# An antibody interface on a RelE/ParE family toxin

An arginine on a β-strand, with other basic residues around it, was the most distinctive feature of the site studied here. The target was a type II toxin-antitoxin system RelE/ParE family toxin from Candidatus Uhrbacteria, possibly a single domain of the full protein, and the binder was an antibody Fv.

Target sequence: MFQVFISDDAGEFVRSLPKDAREKMKDIFRALQFYPQTKHLRMKKLTGQEVFRIRVGRYRILCEIDGKMCRIDINAINDRKDVYR

Starting design: VH: EVQLQESGPSLVKPSQTLSLTCSVTGDSVTSIYWSWIRKFPGNKLEYMGYINYNGNTYYHPSLKSRISITRDTSKNQYYLQLNSVTTEDTATYYCARLSRGYWGQGTSVTVSS VL: DIVLTQSPATLSVTPGDSVSLSCRASQSVEELLHWYQQKSHESPRLLIKYISNRMSGIPSRFSGSGSGTDFTLSINSVETEDFGMYFCQQSLQDPKTFGGGTKLEIK

Structure prediction before any mutation:
């Protein structure tokens, strides 16, 4: 089972979200513990370096998955509205 | 806290091999992607390559015939070897865990006769 | 290789000014665009990753925006410790590449 680590910045972002969005993010982080049994998540591999994007409504979670260490790092959460300004 | 420290010669003669060591504390070199980057005079940064968790390597195409990146997991170190150096290889060399923004302090290498 | 073109090459400002630094990619780098600061005699410091995500300890006066091929690092009210080199870097495609840099200097 994978350990999921959340960066300080991503954690702060999640804490600032409306309750519904925050709970959905937490559900996704729990589901990631069962990687690769995560076909219900809208995941796309962005590079050969184990970087993945997960789409959650208008939000994008960027994470790294280390299969050998069974570790997932949530590196960033982008809001599509903010990055296109 | 993850720390990286480069070590090796500061002066290398042309045609020789440059060998550098990156010593890592606070993380394992068997974790994902450990990189070498160099900065030329004039502030140009060049990504040289990496070694990943399973020991596979990637090398910049312009360096592929001359570069080798290896590791020693028992010492928690990884290494750069650059063969047949010229004065154009004069640069500051950094080891880095790039996706997390961890960089060594850099080591200045001059290639001169 | 994906070429990152930064402009301007040099930006001369007075502390308190607000500035924008441009990075343009030769092809889409999606969201894998990052910004570094490098001061004299220091290692590069990661400021912002994935377009807009400030690293821990980076002041809120730094912000990033953009998409695909056009990206901006903004510094609201430049402080004296902000002078130095700024590089963008893409990690979508190997080889990873850096921009040529923008030097932020005192006017």
């Amino acid at each position: 089972m994978f350990q999921v680590f959340i960066s300080d910045d991503a954690g702060e972002f999640v804490r600032s979200l409306p309750k519904d969005a925050r709970e959905k993010m937490k559900d996704i982080f729990r589901a990631l513990q069962f990687y690769p049994q995560t076909k219900h998540l809208r995941m796309k591999k962005l590079t050969g370096q184990e970087v993945f994007r997960i789409r959650v409504g208008r939000y994008r979670i960027l994470c790294e998955i280390d299969g050998k260490m069974c570790r997932i790092d949530i590196n960033a959460i982008n809001d599509r509205k903010d990055v296109y300004r | 806290e993850v720390q990286l420290q480069e070590s090796g010669p500061s002066l290398v003669k042309p045609s020789q091999t440059l060998s550098l060591t990156c010593s890592v504390t606070g993380d394992s070199v068997t974790s994902i992607y450990w990189s070498w980057i160099r900065k030329f005079p004039g502030n140009k940064l060049e990504y040289m390559g990496y070694i990943n968790y399973n020991g596979n390597t990637y090398y910049h195409p312009s360096l592929k015939s001359r570069i080798s990146i290896t590791r020693d997991t028992s010492k928690n170190q990884y290494y750069l070897q650059l063969n047949s150096v010229t004065t154009e290889d004069t640069a500051t060399y950094y080891c880095a865990r790039l996706s997390r923004g961890y960089w060594g302090q850099g080591t200045s290498v001059t290639v001169s006769s | 290789d994906i070429v990152l073109t930064q402009s301007p090459a040099t930006l001369s400002v007075t502390p308190g000014d607000s500035v924008s630094l441009s990075c343009r990619a030769s092809q889409s780098v999606e969201e894998l665009l990052h910004w570094y600061q490098q001061k004299s005699h220091e290692s590069p410091r990661l400021l912002i990753k994935y377009i807009s995500n400030r690293m821990s300890g980076i002041p809120s006066r730094f912000s990033g925006s953009g998409s695909g091929t056009d990206f901006t690092l903004s510094i609201n009210s430049v402080e004296t410790e902000d002078f130095g080199m700024y590089f963008c870097q893409q990690s979508l495609q190997d080889p990873k590449t850096f921009g040529g840099g923008t030097k932020l200097e005192i006017k």

All structures were computed, and the effect of each mutation was inferred from the predicted interface rather than measured. Binder residues are marked HC (heavy chain) or LC (light chain) and numbered sequentially along each chain, not by an antibody scheme. Residues without a prefix belong to the target.

In the starting model, that arginine, R53, faced CDR-L1. CDR-H3 reached the acidic E64 and D73, CDR-H1 and CDR-L3 met the loop from L46 to E50, and CDR-L2 lay along N75 to N78. Each variant carried one mutation and was compared with the parent sequence, meaning the best design up to that point.

## The edge of CDR-H1 and the light-chain loops

The first variant, HC T30P, replaced a CDR-H1 threonine that only grazed K68. The mutant was expected to bind the target more avidly than the parent sequence, and the proline was kept. It made only slight contact with R71. Elsewhere, LC K49 gained a salt bridge to D9 and a hydrogen bond to the N75 backbone, while HC S99 lost its hydrogen bond to E64. Proline restricts the backbone, so the benefit may have come from the shape of the loop.

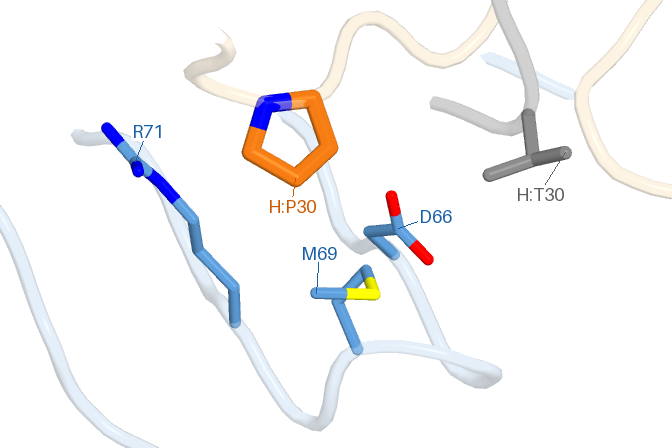
HC T30P near target D66, M69 and R71, with the old binder laid onto the new pose, the old side chain in gray, the new one in orange and target residues in blue. Dashes in these pictures mark polar contacts in a single prediction; the discussion ignores those that don't recur across predictions.

LC S91N enlarged a CDR-L3 serine that lay at the fringe of T47. Predicted binding was essentially unchanged from the parent sequence, and the serine stayed. The asparagine brushed T47 and Q49 without engaging either firmly. LC Y50 gained a hydrogen bond to N75 while LC I51 and LC G66 lost hold of V83, changes that may have offset one another.

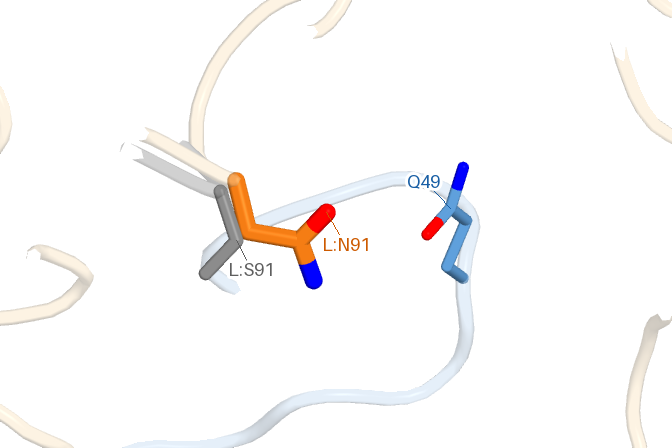
LC S91N beside target Q49.

LC S52E introduced an acid into CDR-L2, where the serine had skimmed N78 and V83. Modelled in complex with the target, the variant was seemingly a stronger binder, and it became the parent sequence. The glutamate packed against N78 and formed a hydrogen bond with the D79 backbone, and LC Y50 gained one to N75. The longer reach presumably outweighed the losses, which included the salt bridge from LC E30 to K44.

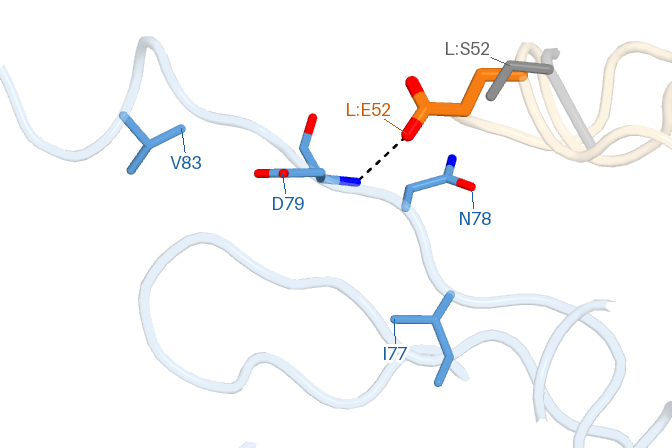
LC S52E with target I77, N78, D79 and V83.

LC E31I put a branched hydrocarbon in place of a CDR-L1 glutamate that packed against R53 and formed a salt bridge with it. Predicted binding came out far weaker than for the parent sequence, and the mutation was dropped. The model could no longer place the binder reliably, so no new contacts could be assigned. Isoleucine offers nothing to balance an arginine's charge, which probably contributed.

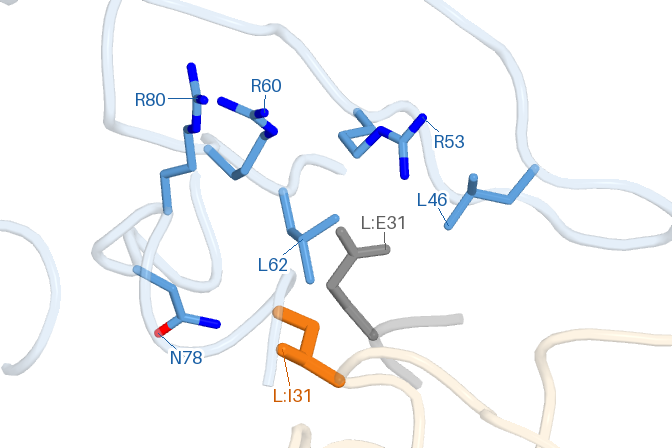
LC E31I with target L46, R53, R60, L62, N78 and R80.

LC L92E made the opposite kind of exchange in CDR-L3, replacing a leucine that rested against L46. So mutated, the binder was predicted to hold the target more strongly, and the glutamate was carried forward. It formed a salt bridge with R53, and the pose shifted. CDR-H1 gave up contacts with D66 and R71, while HC P30 settled against K68 and HC Y33 gained a hydrogen bond to K45 and packing on G48. Pairing with the arginine seemed worth more than the hydrophobic contact, although the repositioned heavy chain may also have helped.

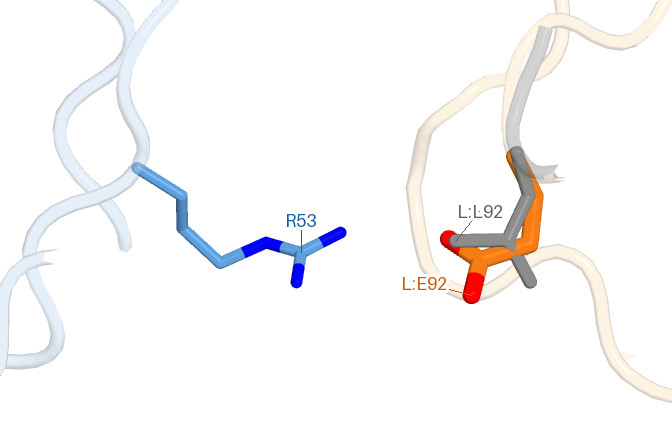
LC L92E and target R53, with the old binder laid onto the new pose.

LC S91G removed the side chain of a serine whose backbone now formed a hydrogen bond with Q49. The mutant was expected to bind less avidly than the parent sequence and was set aside. The backbone bond survived, and LC E31 even gained packing against R80, so the contacts did not explain the decline. Since asparagine had been tolerated here in an earlier parent sequence, glycine may have left the loop too flexible.

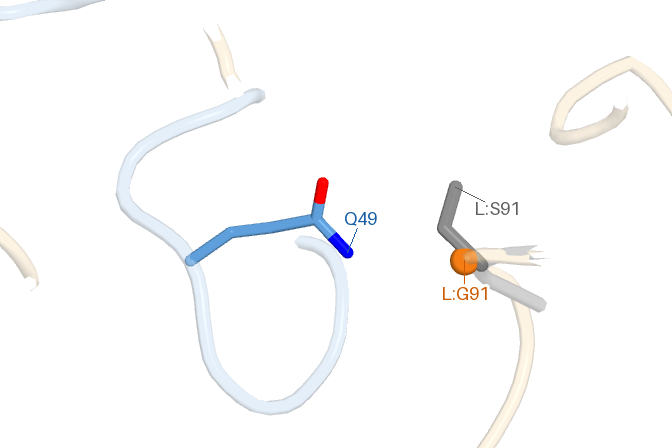
LC S91G beside target Q49.

## Charged residues of CDR-H3 and CDR-L1

HC R97L replaced a CDR-H3 arginine that formed salt bridges with E50 and E64. Predicted binding was greatly weakened relative to the parent sequence, and the arginine was retained. The leucine found no lasting contact, and the pose shifted, taking HC Y33 away from K45 and G48. New salt bridges from LC E30 to K44 and R53 did not compensate. The arginine had probably anchored the heavy chain on this acidic patch.

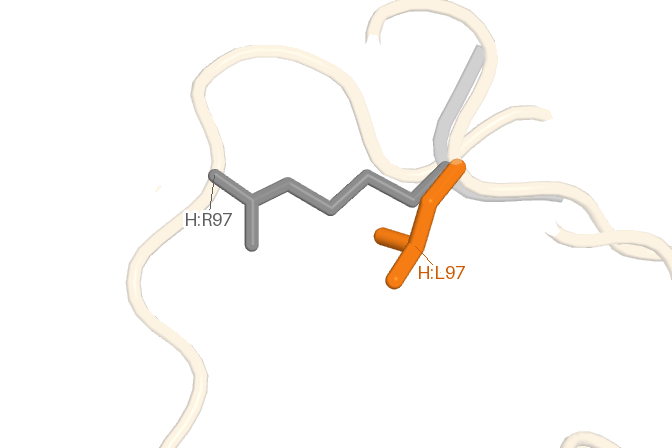
HC R97L, with the old binder laid onto the new pose and no target residue near enough to be drawn.

LC E31A shortened the CDR-L1 glutamate, which by then packed against R53 and R60 and formed salt bridges with R53 and R80. In the modelled complex, the variant appeared to be a much weaker binder and was not kept. The alanine packed only against N78. Across the interface, HC R97 lost its salt bridge to E64, which paired with LC K49 instead. As with isoleucine, a nonpolar side chain seemed a poor match for the cluster of arginines.

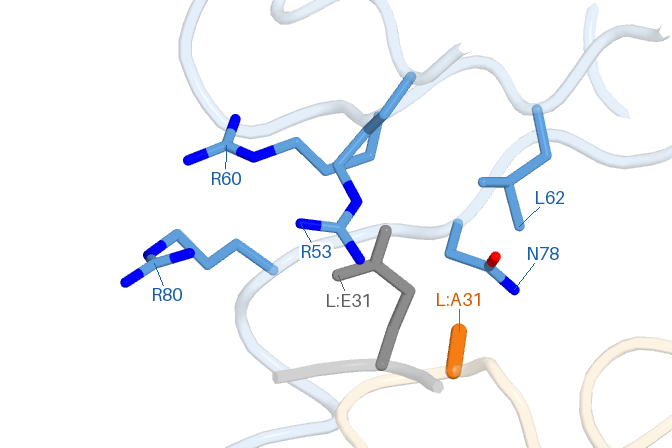
LC E31A with target R53, R60, L62, N78 and R80.

HC R100N altered the other CDR-H3 arginine, which lay against E64 and formed a salt bridge with it. With this mutation, computed binding came out far weaker than for the parent sequence, which remained in place. The asparagine made no consistent contact, and the hydrogen bonds from HC Y33 to K45 and from LC S91 to Q49 disappeared. A short, neutral amide apparently lacked the reach and charge to engage E64.

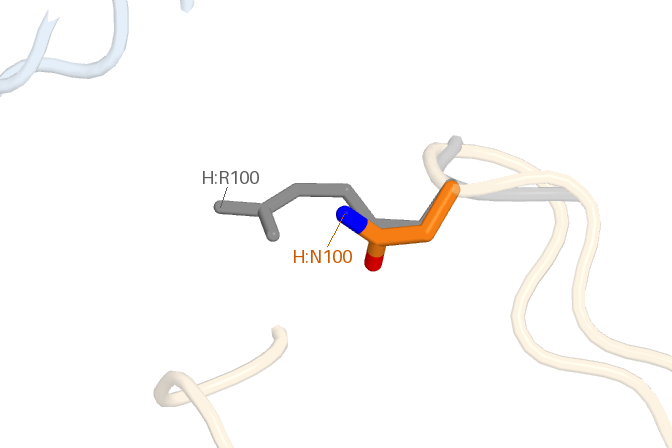
HC R100N, with the old binder laid onto the new pose and no target residue within drawing range.

## Around the target's G48 loop and R53 strand

HC Y33N replaced a CDR-H1 tyrosine that formed a hydrogen bond with K45 and lay across G48, Q49 and E50. The mutated binder was predicted to bind much less strongly and was discarded. The asparagine only grazed G48 and Q49, the pose moved, and HC R97 and HC S99 both lost E50. Glycine leaves the backbone exposed, and the flat ring had probably covered this loop in a way that a small amide could not.

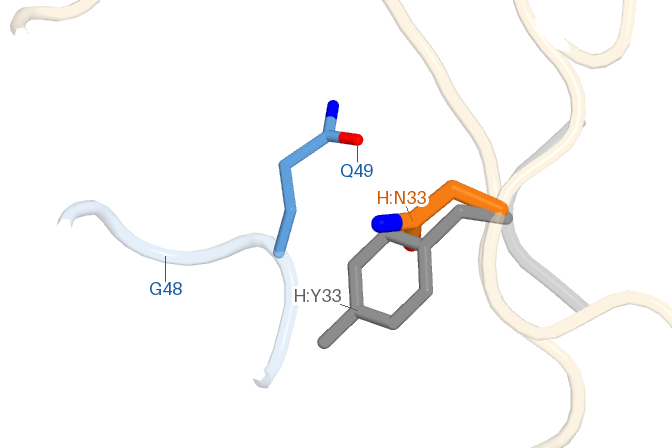
HC Y33N with target G48 and Q49, the old binder laid onto the new pose.

LC E30N neutralized a CDR-L1 glutamate that formed a salt bridge with R80. The mutant was expected to bind far less avidly than the parent sequence, so the glutamate stayed. The asparagine made only marginal contact with R53, and the salt bridge from LC E92 to R53 was lost as well. This suggested that the light-chain acids worked as a group, each helping to position the others.

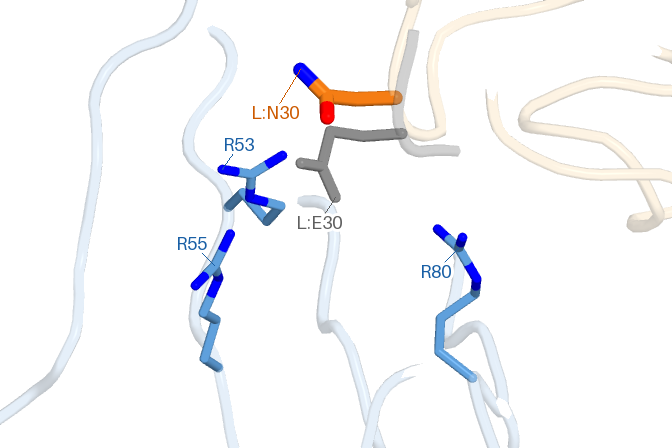
LC E30N with target R53, R55 and R80.

LC D94K reversed the charge of a CDR-L3 aspartate that had only slight contact with T47 and G48. Predicted binding fell sharply relative to the parent sequence, and the mutation was rejected. The lysine brushed Q49, and the pose shifted. HC Y33 lost K45 and G48, while HC R100 came close to the like-charged R71. The aspartate's own contacts did not account for so large an effect, but added positive charge may have been unfavorable near a loop that follows K44 and K45.

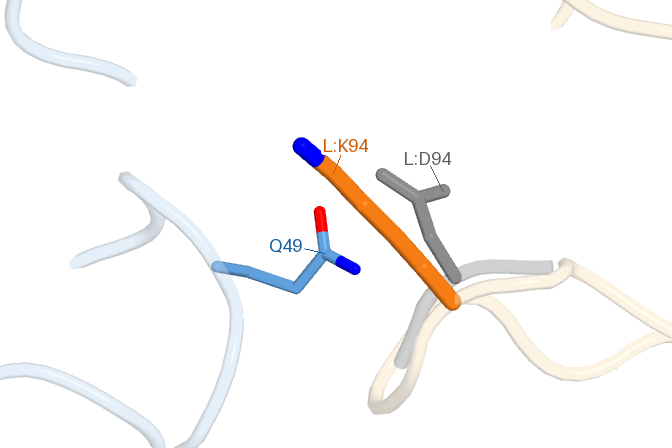
LC D94K and target Q49, with the old binder laid onto the new pose.

HC Y33R returned to the tyrosine that spanned K45 and G48 to E50, this time with a long, basic replacement. Modelled with the target, the variant was seemingly a far weaker binder and was not pursued. The arginine formed a hydrogen bond with Q49 but did not reproduce the packing. The pose shifted, separating HC Y50 from G48 and HC R97 from E50. Neither a small nor a long polar side chain had stood in for tyrosine, which pointed to the importance of its ring, perhaps together with its hydroxyl.

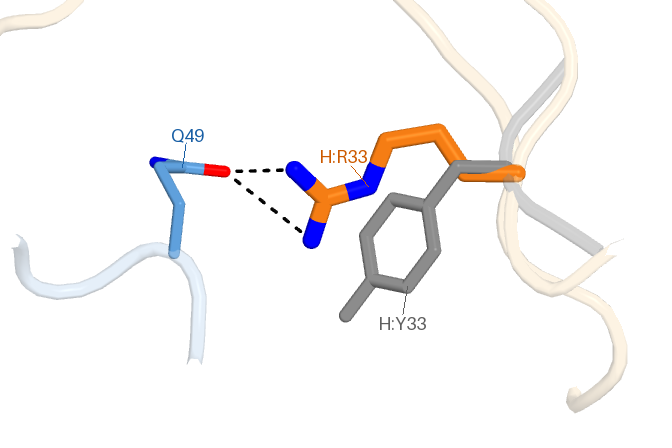
HC Y33R and target Q49, with the old binder laid onto the new pose.

LC E31N put a neutral amide in place of the glutamate that engaged R53, R60 and R80. Predicted binding came out weaker than for the parent sequence, and the glutamate was retained. The asparagine formed hydrogen bonds with R53 and N78 but could make no salt bridge. The decline was milder than with isoleucine or alanine, suggesting that hydrogen bonding recovered part of what the charge had provided.

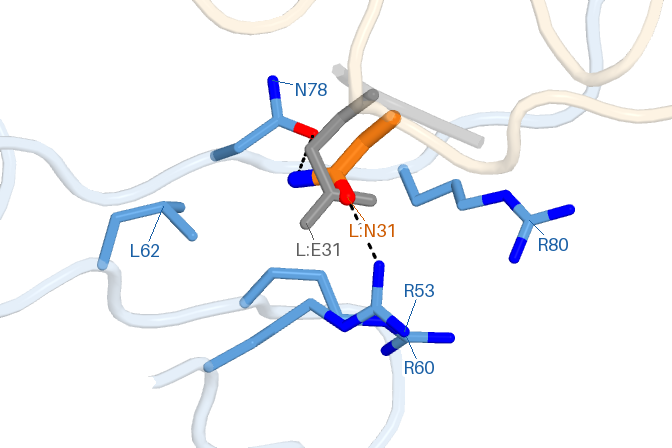
LC E31N with target R53, R60, L62, N78 and R80.

LC L32T made the adjacent CDR-L1 residue smaller and more polar, replacing a leucine that packed against L46. With this mutation, the binder was predicted to bind more strongly, and it became the parent sequence. The threonine touched L46 and R53 only lightly, but LC E30 gained packing against R53. The benefit may therefore have been indirect, with reduced bulk letting the arginine settle among the acids.

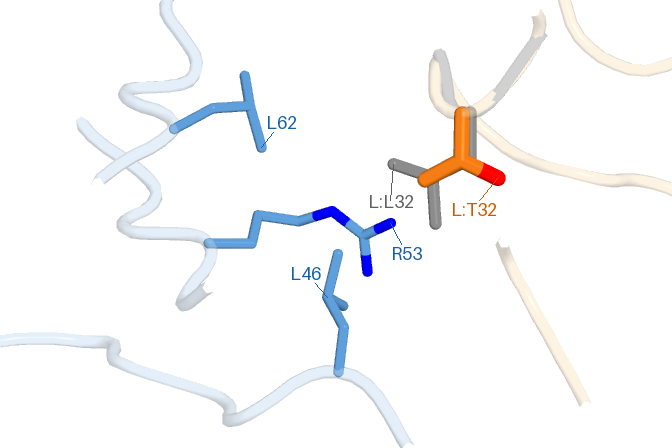
LC L32T with target L46, R53 and L62.

HC Y50F removed the hydroxyl from a CDR-H2 tyrosine that rested on G48. The mutant was expected to bind less avidly than the parent sequence and was not adopted. The phenylalanine packed against G48 and Q49, and HC N52 gained a hydrogen bond to E50. However, HC Y33 lost K45 and G48, and HC R97 lost its salt bridge to E50. The hydroxyl had no evident bond of its own to the target, so it may have helped arrange its neighbors.

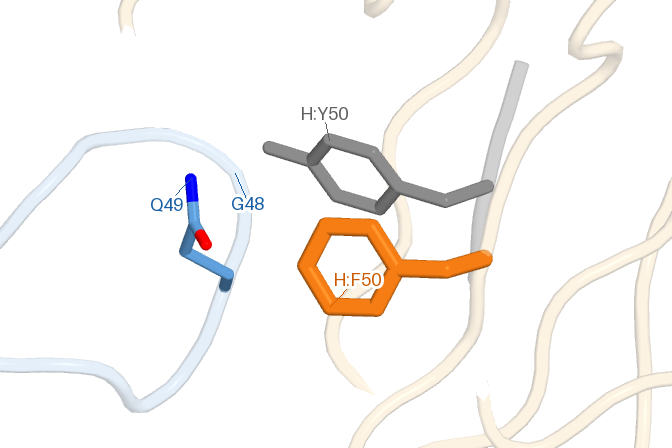
HC Y50F with target G48 and Q49.

LC E92D shortened, by one methylene group, the CDR-L3 glutamate that formed a salt bridge with R53. Predicted binding was greatly weakened relative to the parent sequence, and the glutamate was kept. The aspartate lost R53 and only skimmed T47. LC E30 and LC E31 gained salt bridges to R53 and R80, respectively, but neither packed against R53 any longer. Because the charge was conserved, reach was the likely deciding factor.

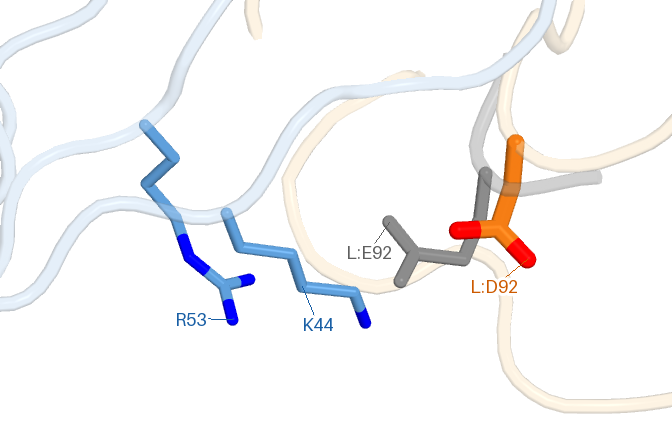
LC E92D with target K44 and R53.

## The assembled interface

The best design overall combined HC T30P with LC S52E, LC L92E and LC L32T. Its interface was modelled with confidence, and it was predicted to bind far better than the starting design.

Final design: VH: EVQLQESGPSLVKPSQTLSLTCSVTGDSVPSIYWSWIRKFPGNKLEYMGYINYNGNTYYHPSLKSRISITRDTSKNQYYLQLNSVTTEDTATYYCARLSRGYWGQGTSVTVSS VL: DIVLTQSPATLSVTPGDSVSLSCRASQSVEETLHWYQQKSHESPRLLIKYIENRMSGIPSRFSGSGSGTDFTLSINSVETEDFGMYFCQQSEQDPKTFGGGTKLEIK

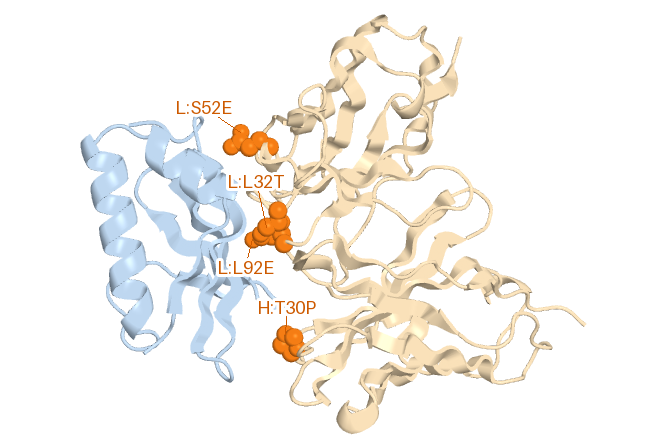
The whole final complex, with the target in pale blue, the binder in pale orange and side chains that differ from the start as orange spheres.

## What the target wants from a binder

The predictions favored matching oppositely charged patches with long side chains. The basic patch around R53 and R80 called for glutamates at LC positions 30, 31 and 92, with the smaller threonine preferred to leucine at LC position 32. The acidic patch of E50, E64 and D73 called for HC R97 and HC R100. The loop around G48 was best served by HC Y33 and HC Y50, each with its hydroxyl, while LC Y50 and LC N53, which were never varied, held the strand at A76 and N78. Proline at HC position 30 and glutamate at LC position 52 were also favored, although neither kept a firm contact in the final model.

The changes to avoid, according to the same predictions, were neutralizing the CDR-L1 glutamates or the CDR-H3 arginines, shortening LC E92, and replacing HC Y33 with a nonaromatic polar residue. Lysine at LC position 94 and glycine at LC position 91 were also disfavored, so even side chains with little direct contact could not be assumed free to change.